Student: The target is the late competence development protein ComFB from Shewanella: MQLEIRNYYEVLLLELLSDEGLLDELPEDYLADLCCVTLNQLPVRYIRHLVDTYFFEDYNELQRMKDEIQKALEKSRAFLKSSNK

The starting antibody Fv, with its heavy chain (HC) and light chain (LC) each numbered sequentially, is: VH: QVQLVQSGAEVKKPGASVKVSCKASGYNFTKHYINWMRQAPGQGLEWMGWIDPSDGETTYADKFQGRVTFTLDTSISTAYMELSRLRSDDTAVYYCARQLRYDIFEYLSKWGQGTLVTVSS VL: DVVMTQSPLSLPVTLGQPASISCRSSQSLLLTNGFNYLHWYLQKPGQSPQLLIYLVSIRRWGVPDRFSGSGSGTDFTLKISRVEAEDVGVYYCMQTVELPLTFGQGTKLEIK

Folding the sequences together gives this model.
């Protein structure tokens, strides 16, 4: 049995990075570090690959997740900057 | 930074054709659709169609079918819109826009600055 | 074609006061995945449109939280809790459920 499930924090992070073009502009190693540091600050929210948005509690859940990602991403940038004197 | 830069304003006579370019930068050009819209002076927005840069497949709104052609030059990350048999009511600002296509997200995330096409006798 | 109808078409507002814009579609924008494919754009004077809100209520990165969207099915609303001078322009709702993609007529927000 193969399960197609995803952590939806990853999906939303990639949507934000794709919208800003950062997936194609940032160095690959830095992008990987940024995503890891960011996702490790966030809870897990697993959903199915397709048409599983009915698992969300309300319309505001996605916006709350997006707000959490924004905060985590800001902290990640600061952390990575201070780690690369 | 995602950027779409369009060609300059054009003045045309009825019956002529116009070709507007839209140069994309700051993202992988083949990952997202390019949509074309127009806006007549003082009027709202009208969708003309889209093109998939990954394979060149096009969809045209019925109103423009047979008069509009979308093309690409992927080597320079540029999309083109050509509108033929121009009429005075084709006078408008023409926009290209990148449609984000990722998971459930299908919105027009970045727009070009617009190209005024004026059709007058 | 899905017809998108906005009201009001002209909206004079005092700075600092709330504003509300209605958008109604001729058919449901709700897809089987549970999302309504309704988006809001702002065209500031002399500029191209910019995305504010997608999927009814989700703000694009960088859009201030004084903008909020709500609605389902055929009736949708954009609200601005406190209008600022930079909010002036024409607001468009847009559907991406069915081809051709269609926009509302626009709502011109002005400071009175």
């Amino acid at each position: 049995m193969q399960l197609e499930i995803r952590n939806y924090y990853e999906v939303l992070l990639l949507e934000l990075l794709s919208d800003e073009g950062l997936l194609d502009e940032l160095p690959e190693d830095y992008l990987a570090d940024l995503c890891c540091v960011t996702l490790n600050q966030l809870p897990v929210r697993y959903i199915r690959h397709l048409v599983d948005t009915y698992f969300f509690e309300d319309y505001n859940e996605l916006q709350r997740m997006k707000d959490e990602i924004q905060k985590a991403l800001e902290k990640s940038r600061a952390f990575l900057k201070s780690s690369n004197k | 930074q995602v950027q779409l830069v369009q060609s300059g304003a054009e003045v045309k006579k009825p019956g002529a054709s116009v070709k507007v370019s839209c140069k994309a930068s700051g993202y992988n050009f083949t990952k997202h659709y390019i949509n074309w819209m127009r806006q007549a002076p003082g009027q709202g927005l009208e969708w003309m169609g889209w093109i998939d840069p990954s394979d060149g497949e096009t969809t045209y709104a019925d109103k423009f079918q047979g008069r509009v052609t979308f093309t690409l030059d992927t080597s320079i990350s540029t999309a083109y819109m050509e509108l033929s048999r121009l009429r005075s009511d084709d006078t408008a600002v023409y926009y290209c826009a990148r449609q984000l296509r990722y998971d459930i997200f299908e919105y027009l995330s970045k727009w070009g600055q617009g190209t005024l096409v004026t059709v007058s006798s | 074609d899905v017809v998108m109808t906005q009201s009001p078409l002209s909206l004079p507002v005092t700075l600092g006061q709330p504003a509300s814009i209605s958008c109604r579609s001729s058919q449901s924008l709700l897809l089987t995945n549970g999302f309504n494919y309704l988006h809001w754009y702002l065209q500031k004077p002399g500029q191209s449109p910019q995305l504010l809100i997608y999927l009814v209520s989700i703000r694009r990165w960088g859009v201030p939280d004084r903008f909020s969207g709500s609605g389902s099915g055929t009736d949708f609303t954009l609200k601005i809790s406190r209008v600022e001078a930079e909010d002036v322009g024409v607001y468009y709702c847009m559907q991406t459920v069915e081809l051709p993609l269609t926009f509302g007529q626009g709502t011109k927000l002005e400071i009175k």

Tutor: Nothing here comes from an assay; all structures and effects on binding are predictions.

Student: Does mutating HC tyrosine 27 to histidine and HC isoleucine 104 to aspartate make this a better binder?

Tutor: No, it is predicted to be a far worse one. HC Tyr27 only grazes target Asp24, as HC Ile104 does target Tyr8. The mutant has no reliable placement, and such faint contacts don't explain why.

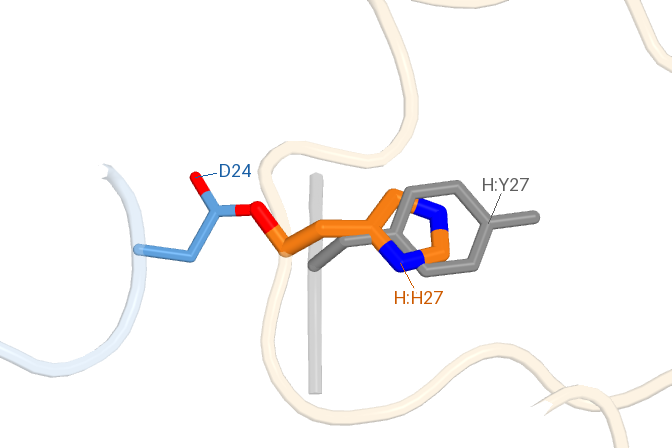
HC tyrosine 27 to histidine beside target Asp24, with the old side chain gray, the new one orange and the target blue. In every panel, a dashed line is a polar contact in that particular model; only those that persist from model to model count as bonds in the text.

Student: Would HC phenylalanine 105 to lysine, with LC asparagine 33 to arginine, hurt the grip on the target?

Tutor: Yes, predicted binding weakens sharply, with no convincing pose. In the baseline, HC Phe105 rests against target Leu12 and Glu15, while LC Asn33 brushes target Val51 and Thr53. Lysine may cover the leucine poorly, though either mutation could be responsible.

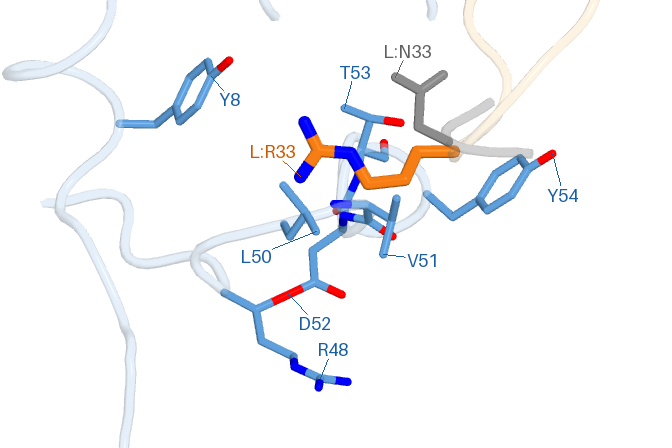
LC asparagine 33 to arginine, overlaid on the baseline pose near target Val51, Asp52 and Thr53.

Student: What do LC threonine 32 to valine and LC tyrosine 54 to phenylalanine do to the strength of the complex?

Tutor: They weaken it greatly in the prediction, leaving its geometry uncertain. LC Thr32 has no lasting target contact, but the framework residue LC Tyr54 hydrogen-bonds to target Glu15 and Lys66. Phenylalanine lacks the hydroxyl for those bonds, making it the likelier cause.

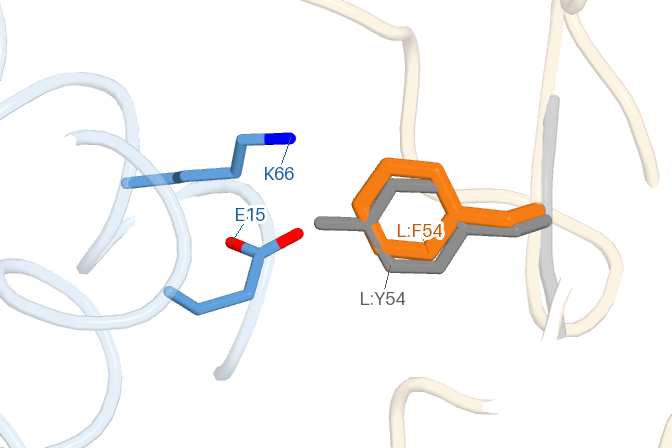
LC tyrosine 54 to phenylalanine, overlaid on the baseline pose with target Glu15 and Lys66.

Student: What happens to binding with HC isoleucine 104 to phenylalanine and LC phenylalanine 35 to methionine?

Tutor: It is expected to deteriorate badly, and no clear pose emerges. LC Phe35 lies against target Thr53, Phe56 and Leu62, a patch that may suit a flat ring better than flexible methionine. Added bulk at HC 104, near target Tyr8, could also interfere.

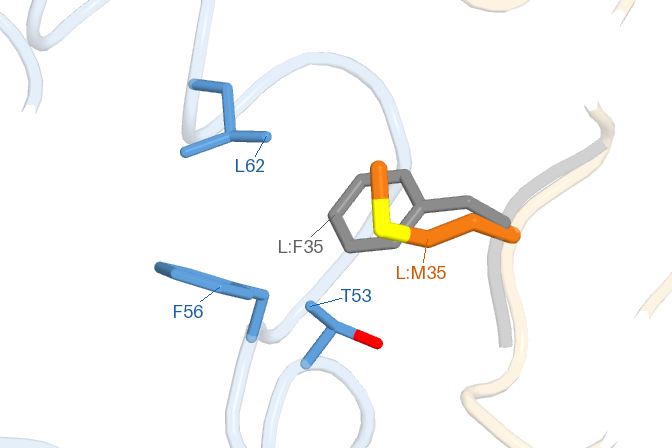
LC phenylalanine 35 to methionine, overlaid on the baseline pose with target Thr53, Phe56 and Leu62.

Student: Does HC isoleucine 104 to aspartate, with HC phenylalanine 105 to histidine, make a better binder?

Tutor: No, the prediction is much worse, without a dependable pose. Two neighboring hydrophobic residues in the third HC binding loop become polar, which plausibly suits the surface around target Tyr8 and Leu12 poorly.

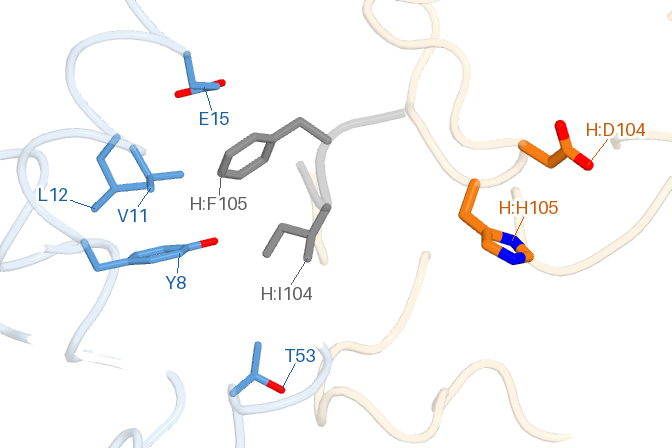
HC isoleucine 104 to aspartate and phenylalanine 105 to histidine, overlaid on the baseline pose near target Tyr8, Leu12 and Glu15.

Student: Would LC arginine 60 to asparagine and LC tryptophan 61 to valine hurt the grip?

Tutor: Yes, computed binding falls steeply, and the mutant's position is unclear. LC Arg60 forms a salt bridge with target Asp19, and LC Trp61 covers target Leu16 and Gln70. Asparagine has no charge and valine has little reach, so both interactions probably suffer.

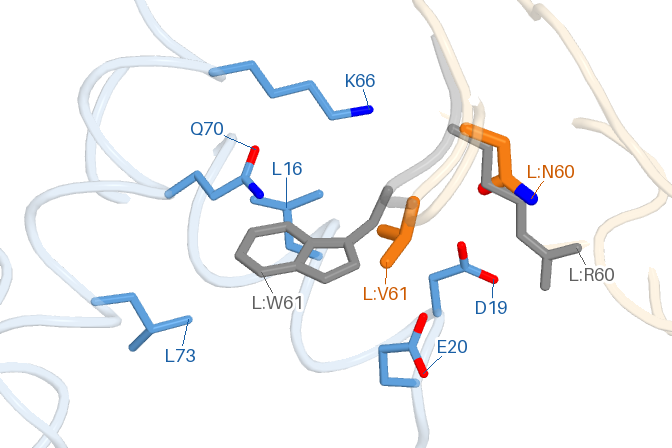
LC arginine 60 to asparagine and tryptophan 61 to valine, overlaid on the baseline pose near target Leu16, Asp19 and Gln70.

Student: What do LC tyrosine 54 to phenylalanine and LC serine 57 to tyrosine do to the complex?

Tutor: They weaken the modelled complex severely, leaving no trustworthy pose. The hydroxyl that bonds to target Glu15 and Lys66 is gone again. LC Ser57 only skims target Tyr59 and Gln63, and a large ring might not fit there.

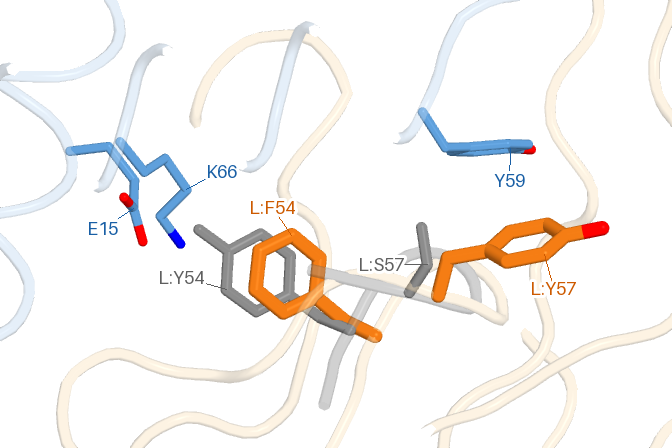
LC tyrosine 54 to phenylalanine and serine 57 to tyrosine, with target Glu15, Tyr59 and Lys66.

Student: What happens when the binder carries LC arginine 59 to serine and LC tryptophan 61 to asparagine?

Tutor: Predicted binding deteriorates, and the pose changes. LC Arg59 leans on target Gln63 and makes hydrogen bonds involving backbone with it and target Lys66; serine keeps no stable contact. LC Asn61 meets target Glu28 instead of Leu16 and Gln70. Together, the original residues seem to help position the antibody.

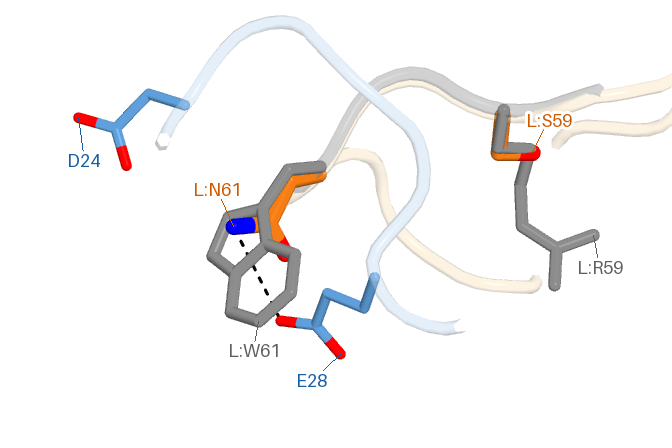
LC arginine 59 to serine and tryptophan 61 to asparagine near target Asp24 and Glu28, with the baseline overlaid on the mutant's pose.

Student: Does HC serine 109 to aspartate, with LC asparagine 36 to aspartate, make a better binder?

Tutor: No, a worse one, by prediction. LC 36 still hydrogen-bonds to target Tyr59, now through backbone. But where HC Ser109 lightly touches target Asp19, aspartate brings two negative charges together. Repulsion may explain why HC Arg98 loses its salt bridge and hydrogen bond to that residue. HC Leu100 also leaves target Ser18.

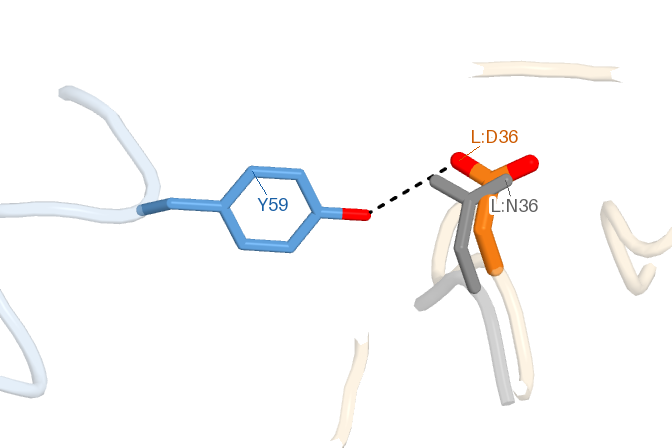
LC asparagine 36 to aspartate beside target Tyr59.

Student: Would HC tyrosine 102 to valine and LC isoleucine 58 to histidine hurt the grip?

Tutor: Yes, binding is predicted to be far weaker, with no settled pose. HC Tyr102 spans target Val11, Leu14 and Glu15, probably more than valine can cover. LC Ile58 sits against target Leu62 and Lys66, where polar histidine may fit less well.

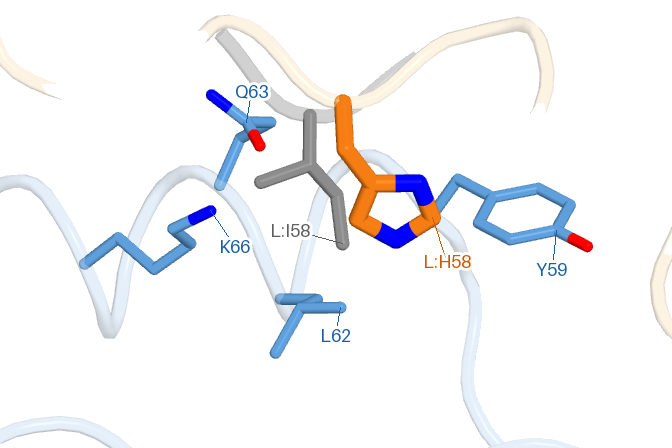
LC isoleucine 58 to histidine among target Tyr59, Leu62, Gln63 and Lys66.

Student: What do HC histidine 32 to phenylalanine and LC tyrosine 54 to glycine do to the strength of the complex?

Tutor: Its computed strength drops greatly, and the pose is unresolved. Phenylalanine cannot reproduce the hydrogen bond from HC His32 to target Ser18, and glycine removes the whole side chain linking target Glu15 and Lys66. Either loss could matter.

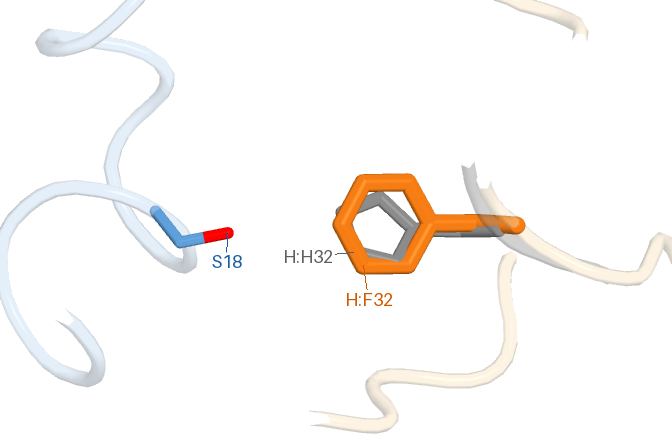
HC histidine 32 to phenylalanine, overlaid on the baseline pose beside target Ser18.

Student: What happens to binding with LC isoleucine 58 to valine and LC arginine 60 to lysine?

Tutor: It is predicted to improve, so this mutant replaces the starting design as the baseline. LC Val58 keeps the packing against target Leu62 and Lys66. LC Lys60 retains the salt bridge to target Asp19 and adds one to Glu20. HC Tyr107 and Lys110 now also touch target Asp19, and HC Lys110 pairs with target Glu20. Fuller engagement of this acidic patch may explain the gain, though neither mutation appears alone.

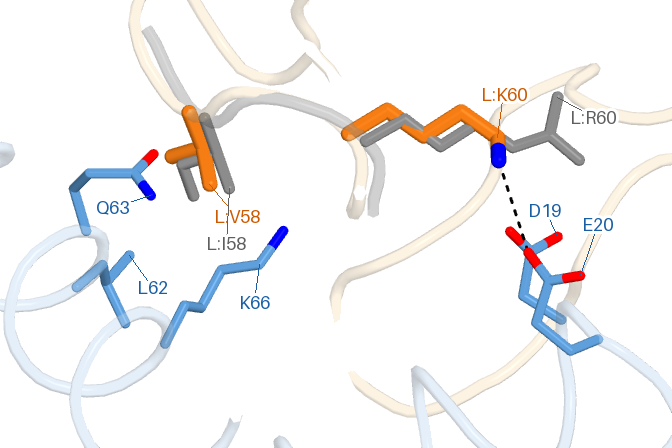
LC isoleucine 58 to valine and arginine 60 to lysine, with target Asp19, Glu20, Leu62 and Lys66.

Student: Does HC leucine 100 to glycine, with LC serine 57 to alanine, make this baseline a better binder?

Tutor: No, it is predicted to be far worse and cannot be placed reliably. Glycine removes the side chain resting on target Ser18 and Asp19, and may loosen the loop. LC Ser57 has only glancing contact with target Tyr59 and Gln63, so seems the lesser suspect.

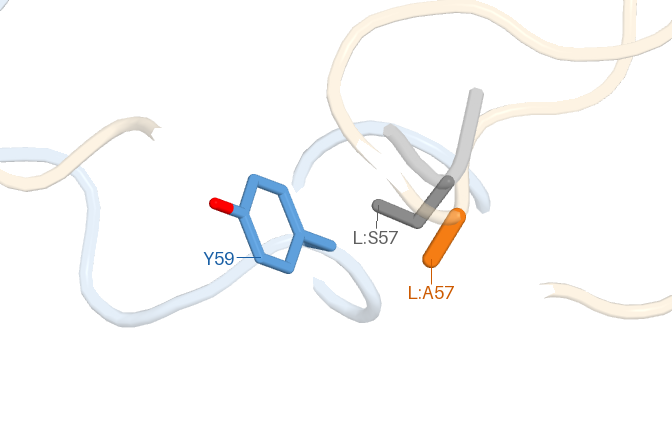
LC serine 57 to alanine beside target Tyr59.

Student: Would HC aspartate 103 to glycine and LC leucine 55 to threonine hurt the grip?

Tutor: Yes, modelled binding weakens greatly. HC Asp103 forms a salt bridge with target Arg6, hydrogen-bonds to target Tyr8 and presses against it and Val11; glycine maintains none of this. Some packing at target Asp19 and Glu20 also disappears, although HC Phe105 gains contact with target Tyr8. LC 55 merely grazes target Tyr59 either way, which points toward the lost aspartate.

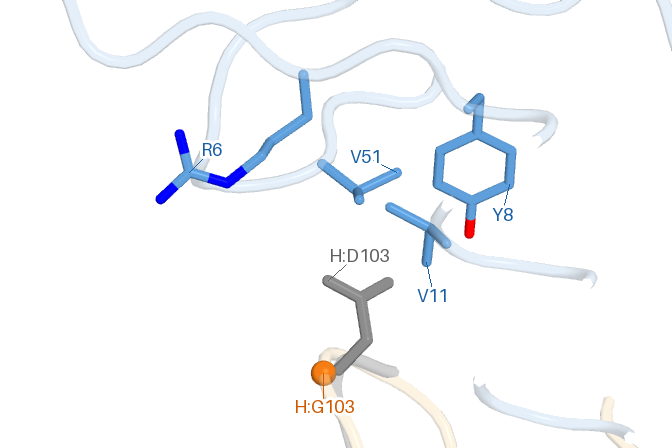
HC aspartate 103 to glycine with target Arg6, Tyr8, Val11 and Val51.

Student: What do LC asparagine 36 to phenylalanine and LC valine 58 to leucine do to the complex?

Tutor: They strengthen it in the prediction, and both join the baseline. LC Leu58 keeps target Leu62 and Lys66 and also reaches Gln63. LC Asn36 only brushes target Tyr59 by this stage, and phenylalanine finds no regular partner. Elsewhere, HC Lys31 gains a salt bridge to target Asp24, and LC Tyr54 settles against target Glu15. Leucine's longer reach may help, but its effect isn't isolated.

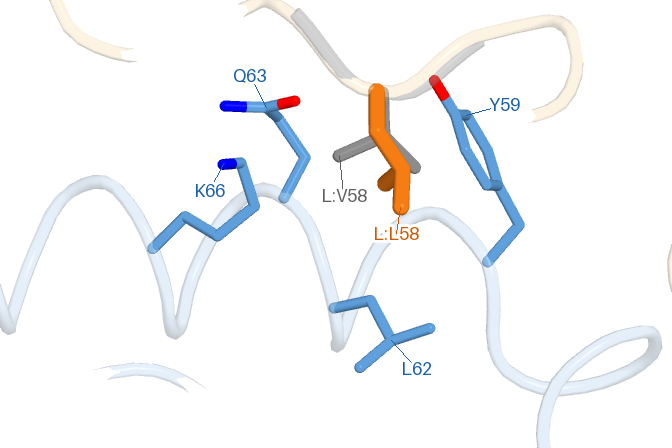
LC valine 58 to leucine among target Tyr59, Leu62, Gln63 and Lys66.

Student: Which design is best overall?

Tutor: The one carrying LC Phe36, Leu58 and Lys60. It is predicted to bind far better than the start, with moderate confidence in its interface: VH: QVQLVQSGAEVKKPGASVKVSCKASGYNFTKHYINWMRQAPGQGLEWMGWIDPSDGETTYADKFQGRVTFTLDTSISTAYMELSRLRSDDTAVYYCARQLRYDIFEYLSKWGQGTLVTVSS VL: DVVMTQSPLSLPVTLGQPASISCRSSQSLLLTNGFFYLHWYLQKPGQSPQLLIYLVSLRKWGVPDRFSGSGSGTDFTLKISRVEAEDVGVYYCMQTVELPLTFGQGTKLEIK

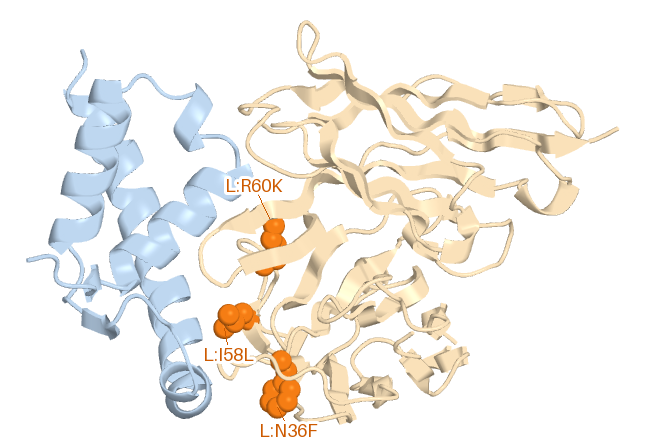
The whole final complex, with the target pale blue, the binder pale orange and side chains that differ from the start as orange spheres.

Student: What does this target want from a binder?

Tutor: The predictions favor positive charge around target Asp19 and Glu20, supplied by HC Arg98, HC Lys110 and LC Lys60, with HC Leu100 packed alongside. They favor aromatic HC Tyr102 and Phe105 along the target helix from Val11 to Glu15, and acidic HC Asp103 facing target Arg6.

On the LC, they favor the Tyr54 hydroxyl between target Glu15 and Lys66, an aliphatic residue such as leucine at 58, and Arg59 by target Gln63 and Asp67. Rings at LC Phe35 and Trp61 cover target Leu62 and Leu16, respectively.

They argue against placing an acid beside target Asp19, making the hydrophobic contacts polar, or stripping the large contact side chains. Because the mutations come in pairs, each single-position preference remains an inference.